Side-chain preferences of a minibinder against a spider calponin-homology domain

A tryptophan on the target's first helix was the most distinctive residue of the site, a largely helical surface of a calponin-homology (CH) domain-containing protein from Araneoidea. Its partner was a three-helix minibinder of 74 residues. Binding was never measured, and every structure and outcome described here was a computed prediction.

The target sequence was: MTDTEAEVKQHLYIWLKSFPFLQKKNLRRDFSDARLVAKLINYFMPKFALENAYPSCMSVAKKIDNWTRLNSKVLSQLGCQLSKENIEDLANSKADATEEFLLQLASSLYKANEHQIKTTIRQASKIALATN

The starting binder sequence was: MSERDEFIEKAEEVLRRISERKLKRYVEMARREGFSEEEIELLREIVKEVPAHPVLVDYLIDKLLERLRRKRAQ

Predicted complex (target, then binder):
């Protein structure tokens, strides 16, 4: 059973390498500034992410800024909205954070029904944000 | 079923398992902090609504706990 999770992560890697712009990329390091995530989203949904809005950067502070903007403008609509801790982990290339996010993103991008995704997020958000 | 479809089905199964592992940790943490069983049930409802979205689960539970903690501090 633990081998199933490792197998899926290996398939994720193979799937990512099928994209020309992801060839020869280190998964955790090269995704840490969010730019390649924006390119991947733009491949599937050209009007959703303007890849040039997320410039390549080296400092953690600039990486966090890229993720924060991508999160608010794009990821929130895809059922992939990140917490502040998630953003910090991704910007710092923390083990497994990148793989978990990309696996969730891959699943969301292959599901065709944008309306259904928004409805699911709306329902879960009511629970999280409700005041009594 | 294509190789791509099989990958996504397996990915969703893994994502659901990750969400369930996260829920167990959040429930244990919430009980340590003294949250009621009614408040803890809200955590379970979040995962029920977005079971294949463990990253979104982190975001939504973070927001829920932030609000519950603020309410208790009043």

In the starting model, binder helix 1 lay against target W15, L103 and Y110, with salt bridges alongside. Helix 2 reached target A124 and I127, while helix 3 met target G79 to N86, E100 and the region around A128. Each trial mutated the current lead, the best design up to that point, and was compared with it.

In trial 1, given V50K, the model expected greatly diminished binding. Binder V50, in the loop after helix 2, had rested against target T120 and A124. The variant could not be placed reliably on the target, so its contacts were unknown, but a long, charged lysine plausibly suited this patch of small side chains less well than a compact valine. V50 was retained.

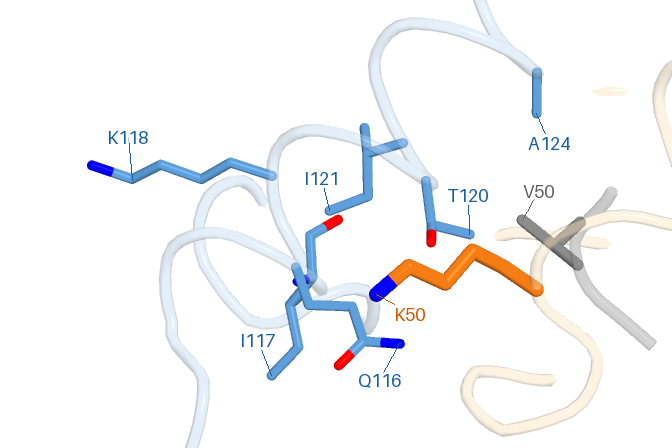
V50K is laid onto the earlier design's pose near target T120, I121 and A124, with the old side chain in gray, the new one in orange and target residues in blue. In every panel, a dashed line is a polar contact in that particular model; a bond that most other predictions lack is treated as absent in the text.

In trial 2, predicted binding under P54H was severely impaired. Binder P54 began helix 3 and touched target E100, whereas the histidine variant gave no dependable binding arrangement. Proline is compact and often favors the first turn of a helix, so the cause may have been added bulk or a loss of local rigidity. The mutation was discarded.

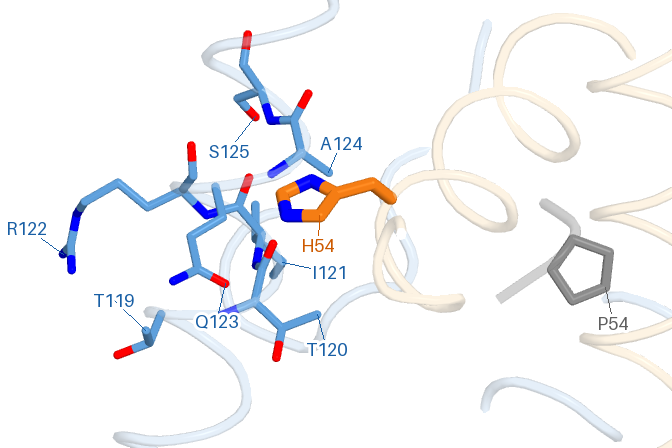
P54H is superimposed on the earlier design's pose, with target T119 to S125 drawn.

In trial 3, the mutant L42A+L64N was classified by the prediction as strongly affinity-reducing. Binder L42 on helix 2 had contacted target I127, and binder L64 on helix 3 had contacted target A128. Shortening one leucine and making the other polar probably weakened this hydrophobic cover. The variant's placement was uncertain, however, and neither mutation could be blamed separately. The starting design remained the current lead.

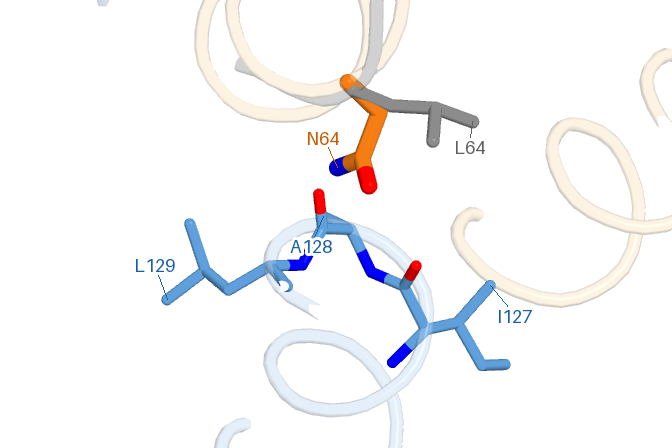
L64N is overlaid on the earlier design's pose beside target I127, A128 and L129.

In trial 4, the I8F+L43M variant was predicted to bind the target far better. On binder helix 1, I8 had reached only target Y110, whereas F8 lay against target W15, A106, S107 and Y110. Binder position 43, on helix 2, made no lasting target contact as either leucine or methionine. Elsewhere, binder D5 gained a hydrogen bond to target Y110 and binder F7 exchanged target L103 for V8, while hydrogen bonds from binder E12 and R67 were lost. A phenyl ring filling the space between target aromatics was the likeliest explanation, although an indirect contribution from L43M could not be excluded. Both mutations were carried forward.

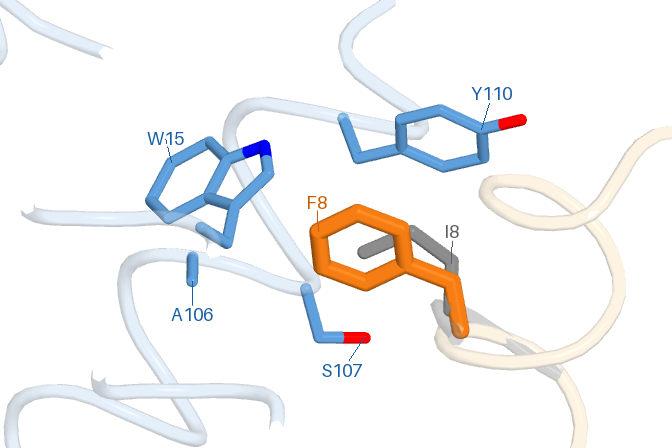
I8F is shown with target W15, A106, S107 and Y110.

In trial 5, the binder carrying E13K roughly matched the current lead in modelled binding. Neither glutamate nor lysine at this helix 1 position engaged the target consistently, which probably explained why a reversal of charge mattered so little. The mutation was not adopted.

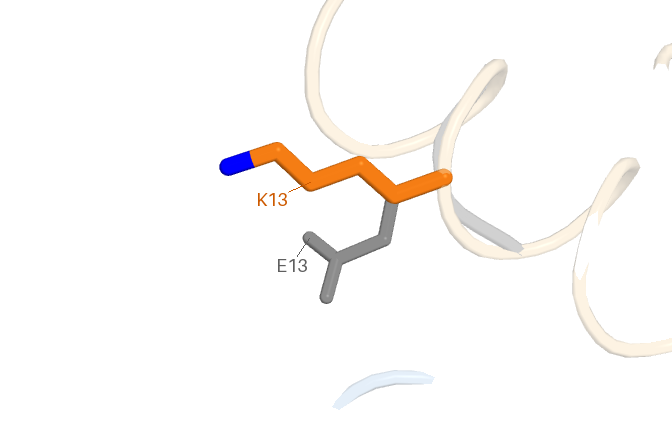
E13K is shown with no target residue near enough to be drawn.

In trial 6, the upshot for L64Y was better predicted binding. Binder L64 had touched target A128, and the longer tyrosine instead reached target T131, near the end of the chain. Binder D62 also came against target S83, although helix 2 gave up contacts from L42 and E45 to target I127 and from I46 to target A128. An aromatic ring may have offered a broader surface at this edge, but the mixed gains and losses left the reason unsettled. L64Y joined the current lead.

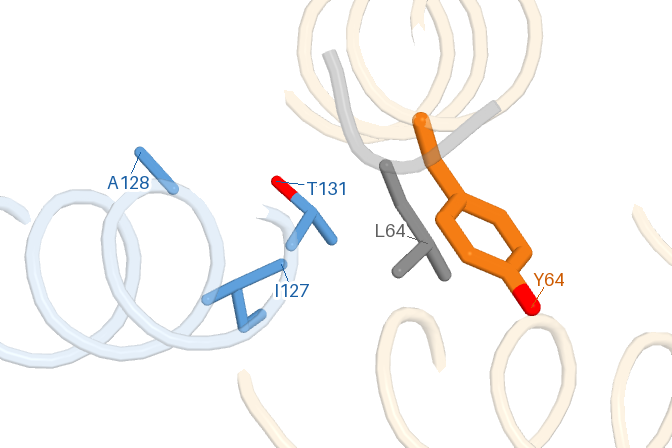
L64Y is shown beside target I127, A128 and T131.

In trial 7, given I18K, the model expected essentially unaltered binding. Both side chains at this helix 1 position lay against target E100, and the lysine formed no salt bridge with it despite the opposite charge. Its hydrocarbon stem may simply have stood in for isoleucine. Binder F7 gained contacts with target W15 and L103 without evident benefit, and I18 was kept.

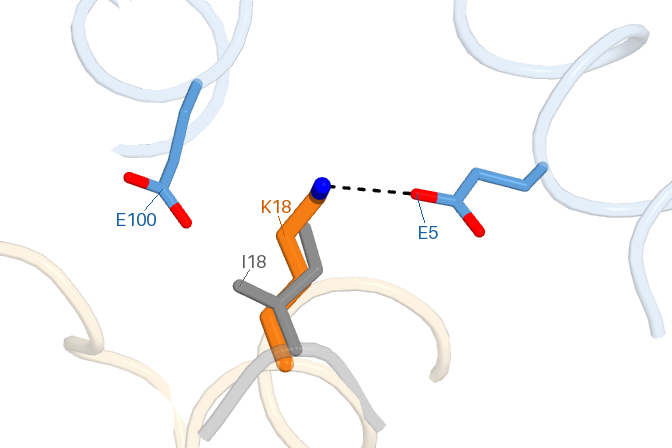
I18K is shown with target E5 and E100.

In trial 8, computed binding under P54Q was heavily impaired. Binder P54 had adjoined target E100, and with glutamine, as with histidine, no trustworthy complex emerged. The shared result of two different replacements suggested that the start of helix 3 depended on proline's small size or constrained backbone. The proline stayed.

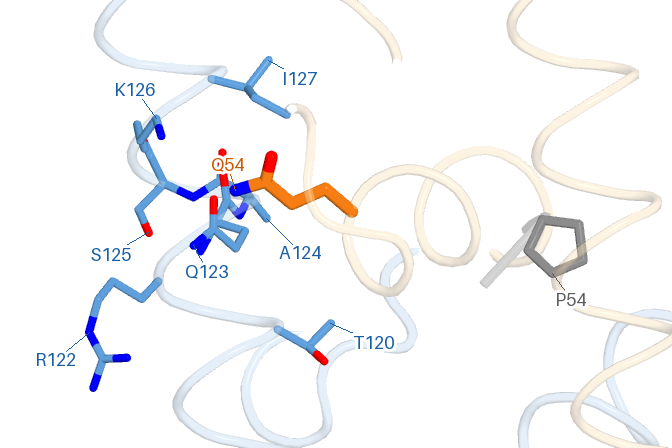
P54Q is laid onto the earlier design's pose, with target T120 and R122 to I127 drawn.

In trial 9, the mutant L15E+D62E was predicted to be strongly affinity-reducing. Binder L15 on helix 1 had sat against target L103 and Q104. Glutamate kept those neighbors and added hydrogen bonds to target S107 and the Q104 backbone, while binder position 62 on helix 3 touched target S83 before and after. Among other shifts, binder V14 lost target L103, and binder V55 lost both target F101 and its backbone hydrogen bond to target Q104. Burying a charge beside a leucine may have cost more than the new hydrogen bonds repaid, though the two mutations were not tested apart. Neither was kept.

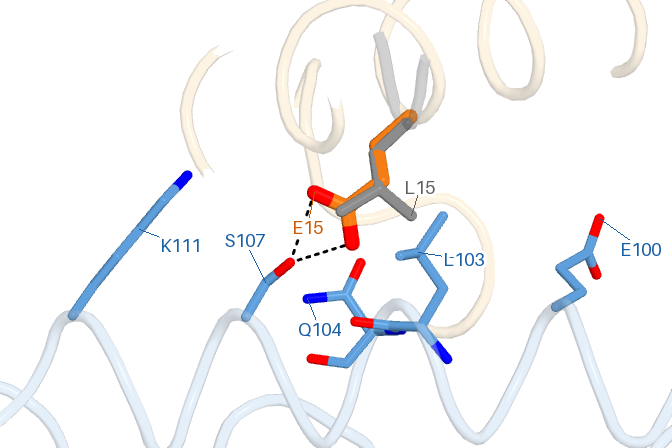
L15E is shown among target E100, L103, Q104, S107 and K111.

In trial 10, the F8A variant was predicted to bind far worse. Alanine at binder position 8 still touched target Y110 but no longer reached W15, A106 or S107, and the hydrogen bond from binder D5 to target Y110 disappeared. This single mutation isolated the value of the ring, whose removal presumably left a hydrophobic hollow unfilled. F8 was retained.

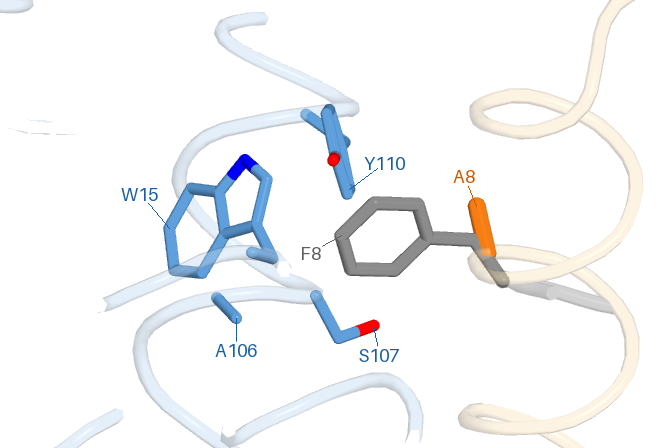
F8A is shown against target W15, A106, S107 and Y110.

In trial 11, the binder carrying F8Y fell far short of the current lead in predicted binding. Tyrosine preserved the contacts with target A106, S107 and Y110 but lost W15, and at the other end of the interface binder Y64 parted from target T131. The added hydroxyl may have been too bulky or too polar for the ring to settle as before. Of the four residues seen at binder position 8, only phenylalanine reached target W15, and it stayed in place.

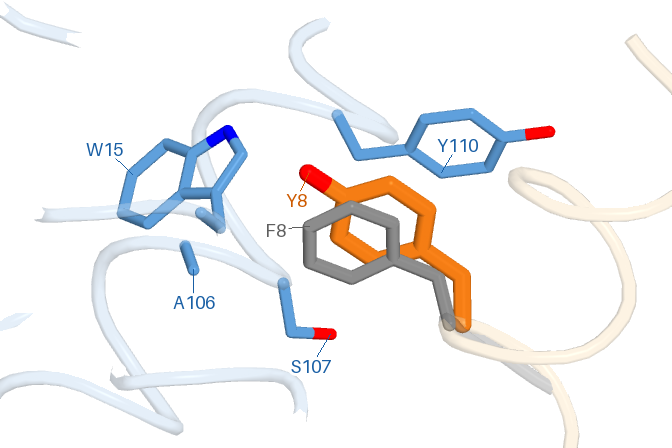
F8Y is shown with target W15, A106, S107 and Y110.

In trial 12, what K10R amounted to was weaker predicted binding. Lysine and arginine at this helix 1 position each formed a salt bridge with target E7. Farther away, binder helix 2 gained contacts with target A124, I127 and A128, while binder D62 lost target S83. These contacts did not explain the decline. K10 was kept.

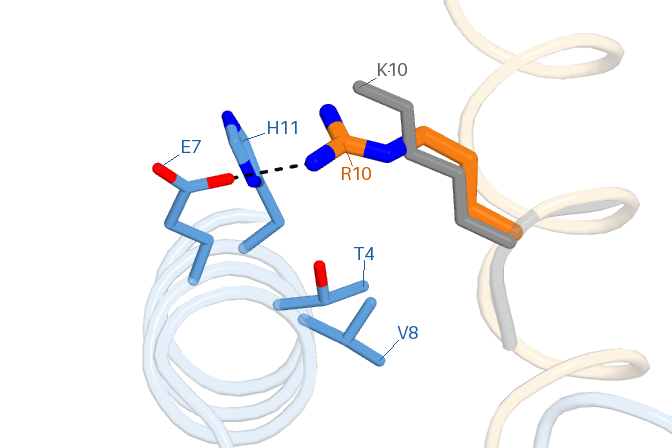
K10R is shown near target T4, E7, V8 and H11.

In trial 13, given H53R, the model expected improved binding. In the current lead, binder H53, in the loop before helix 3, had leaned on target Q104 and T120. Arginine lay along target G79 and Q104 and formed hydrogen bonds to target S108 and to the backbone of L78 and G79. Its long reach and multiple donors probably suited the carbonyl groups exposed where a target helix ended. Binder F7, L42 and I46 regained target W15, I127 and A128, respectively, while binder E49, D62 and Y64 lost target I127, S83 and T131. H53R was carried forward.

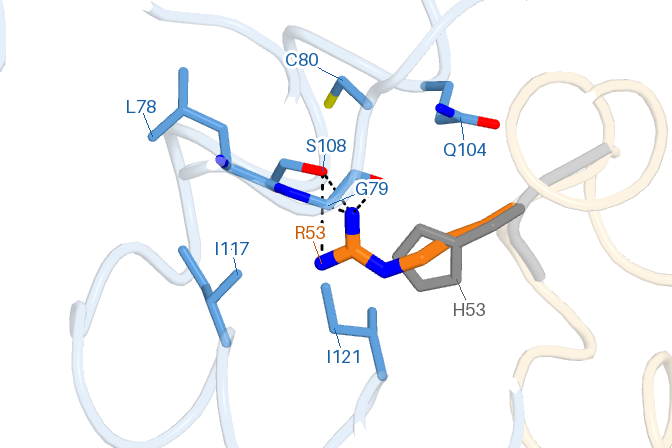
H53R is shown with target residues including L78, G79, Q104 and S108.

In trial 14, modelled binding under E49R was greatly impaired. Binder E49, at the end of helix 2, had contacted target Q123 and A124, and arginine shifted to A124 and I127. Hydrogen bonds from binder L56 to target Q104 and from binder R67 to target I127 were lost, as was the contact of binder F7 with target W15. Because this target helix carried R122 and K126, a positive charge may have been unwelcome, although no direct repulsion was seen. E49 remained.

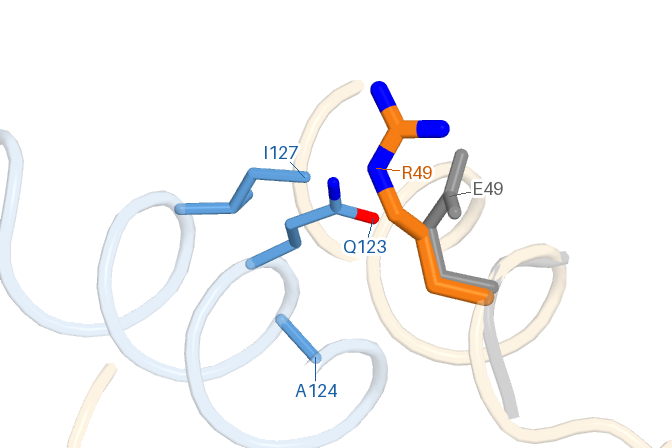
E49R is shown beside target Q123, A124 and I127.

In trial 15, the mutant Y64F was classed as about neutral for predicted affinity. Binder Y64 by then rested on target A128, and phenylalanine did the same. The hydroxyl therefore seemed dispensable, suggesting that the earlier advantage over leucine came from the ring. The current lead kept its tyrosine.

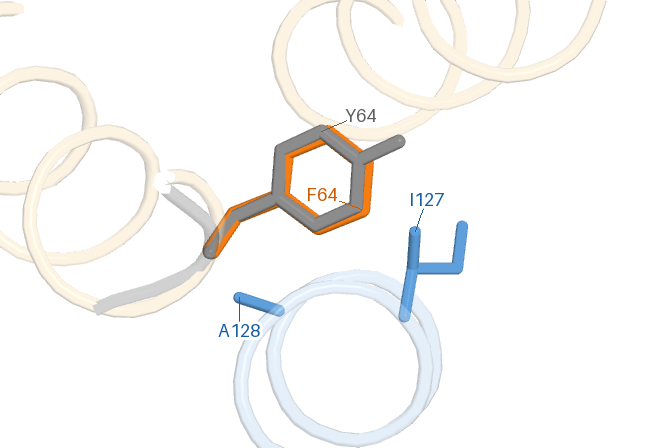
Y64F is shown with target I127 and A128.

In trial 16, the D58F+Y59H variant was predicted to bind much worse. Binder D58 on helix 3 had formed a hydrogen bond to target N86 while lying near the like charge of target E100, whereas phenylalanine found no stable partner. Binder H59 reproduced the tyrosine's hydrogen bond to target Q81 and its contacts with Q81, L82 and S83. Other contacts shifted, with binder F7 losing target W15 and binder V50 losing target I121. Trading a hydrogen bond for an unengaged hydrophobic ring was a plausible cause, but the smaller ring at position 59 could also have contributed. Both mutations were discarded.

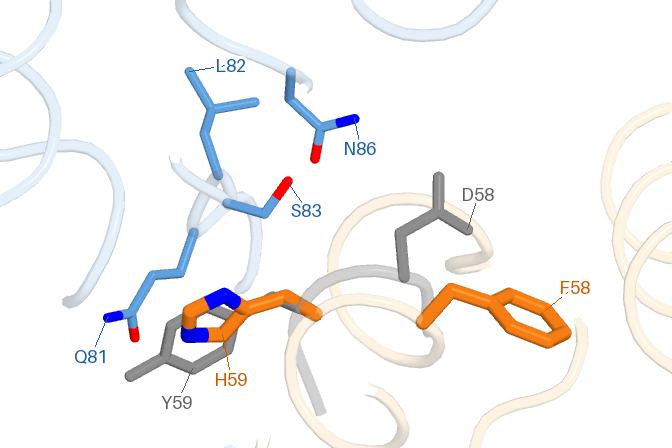
D58F+Y59H is shown with target Q81, L82, S83 and N86.

The best design overall was the one from trial 13, which carried I8F+L43M+H53R+L64Y. It was predicted to bind far better than the starting design, and its interface was modelled with confidence.

Its sequence was: MSERDEFFEKAEEVLRRISERKLKRYVEMARREGFSEEEIELMREIVKEVPARPVLVDYLIDKYLERLRRKRAQ

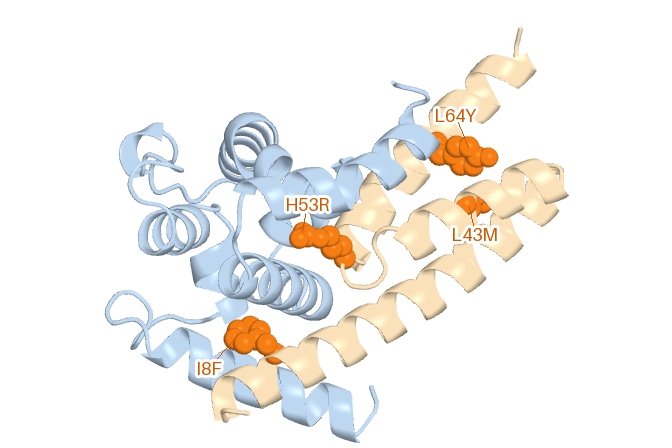
The whole final complex is shown with the target in pale blue, the binder in pale orange and the side chains that differ from the start as orange spheres.

Taken together, the predictions favored a hydrophobic face on binder helix 1, with phenylalanine at position 8 spanning target W15 and Y110, F7 beside it, and probably an uncharged residue such as L15 over target L103. Salt bridges from binder K10, E12, R21 and K22 to target E7, K111, E5 and E100, respectively, bordered that face. In the middle of the interface, the predictions favored a compact valine at binder position 50, an arginine at 53 to reach the target backbone, and proline at 54. Binder V55 lay against target F101 and Q104, and the hydrogen-bonding pair D58 and Y59 was best left intact. Near target I127 and A128, the preferred binder offered hydrophobic cover from L42 and I46 and an aromatic ring at 64, where tyrosine and phenylalanine served about equally.

Lysine was tolerated at binder positions 13 and 18 but brought no predicted gain. The predictions disfavored removing the ring of binder F8 or adding a hydroxyl to it, replacing P54, placing a positive charge at 49 or 50, and exchanging K10 for arginine. With less certainty, because the mutations came in pairs, they also argued against an acid at binder position 15, a small residue at 42, a hydrophobic ring at 58 and a small polar side chain at 64.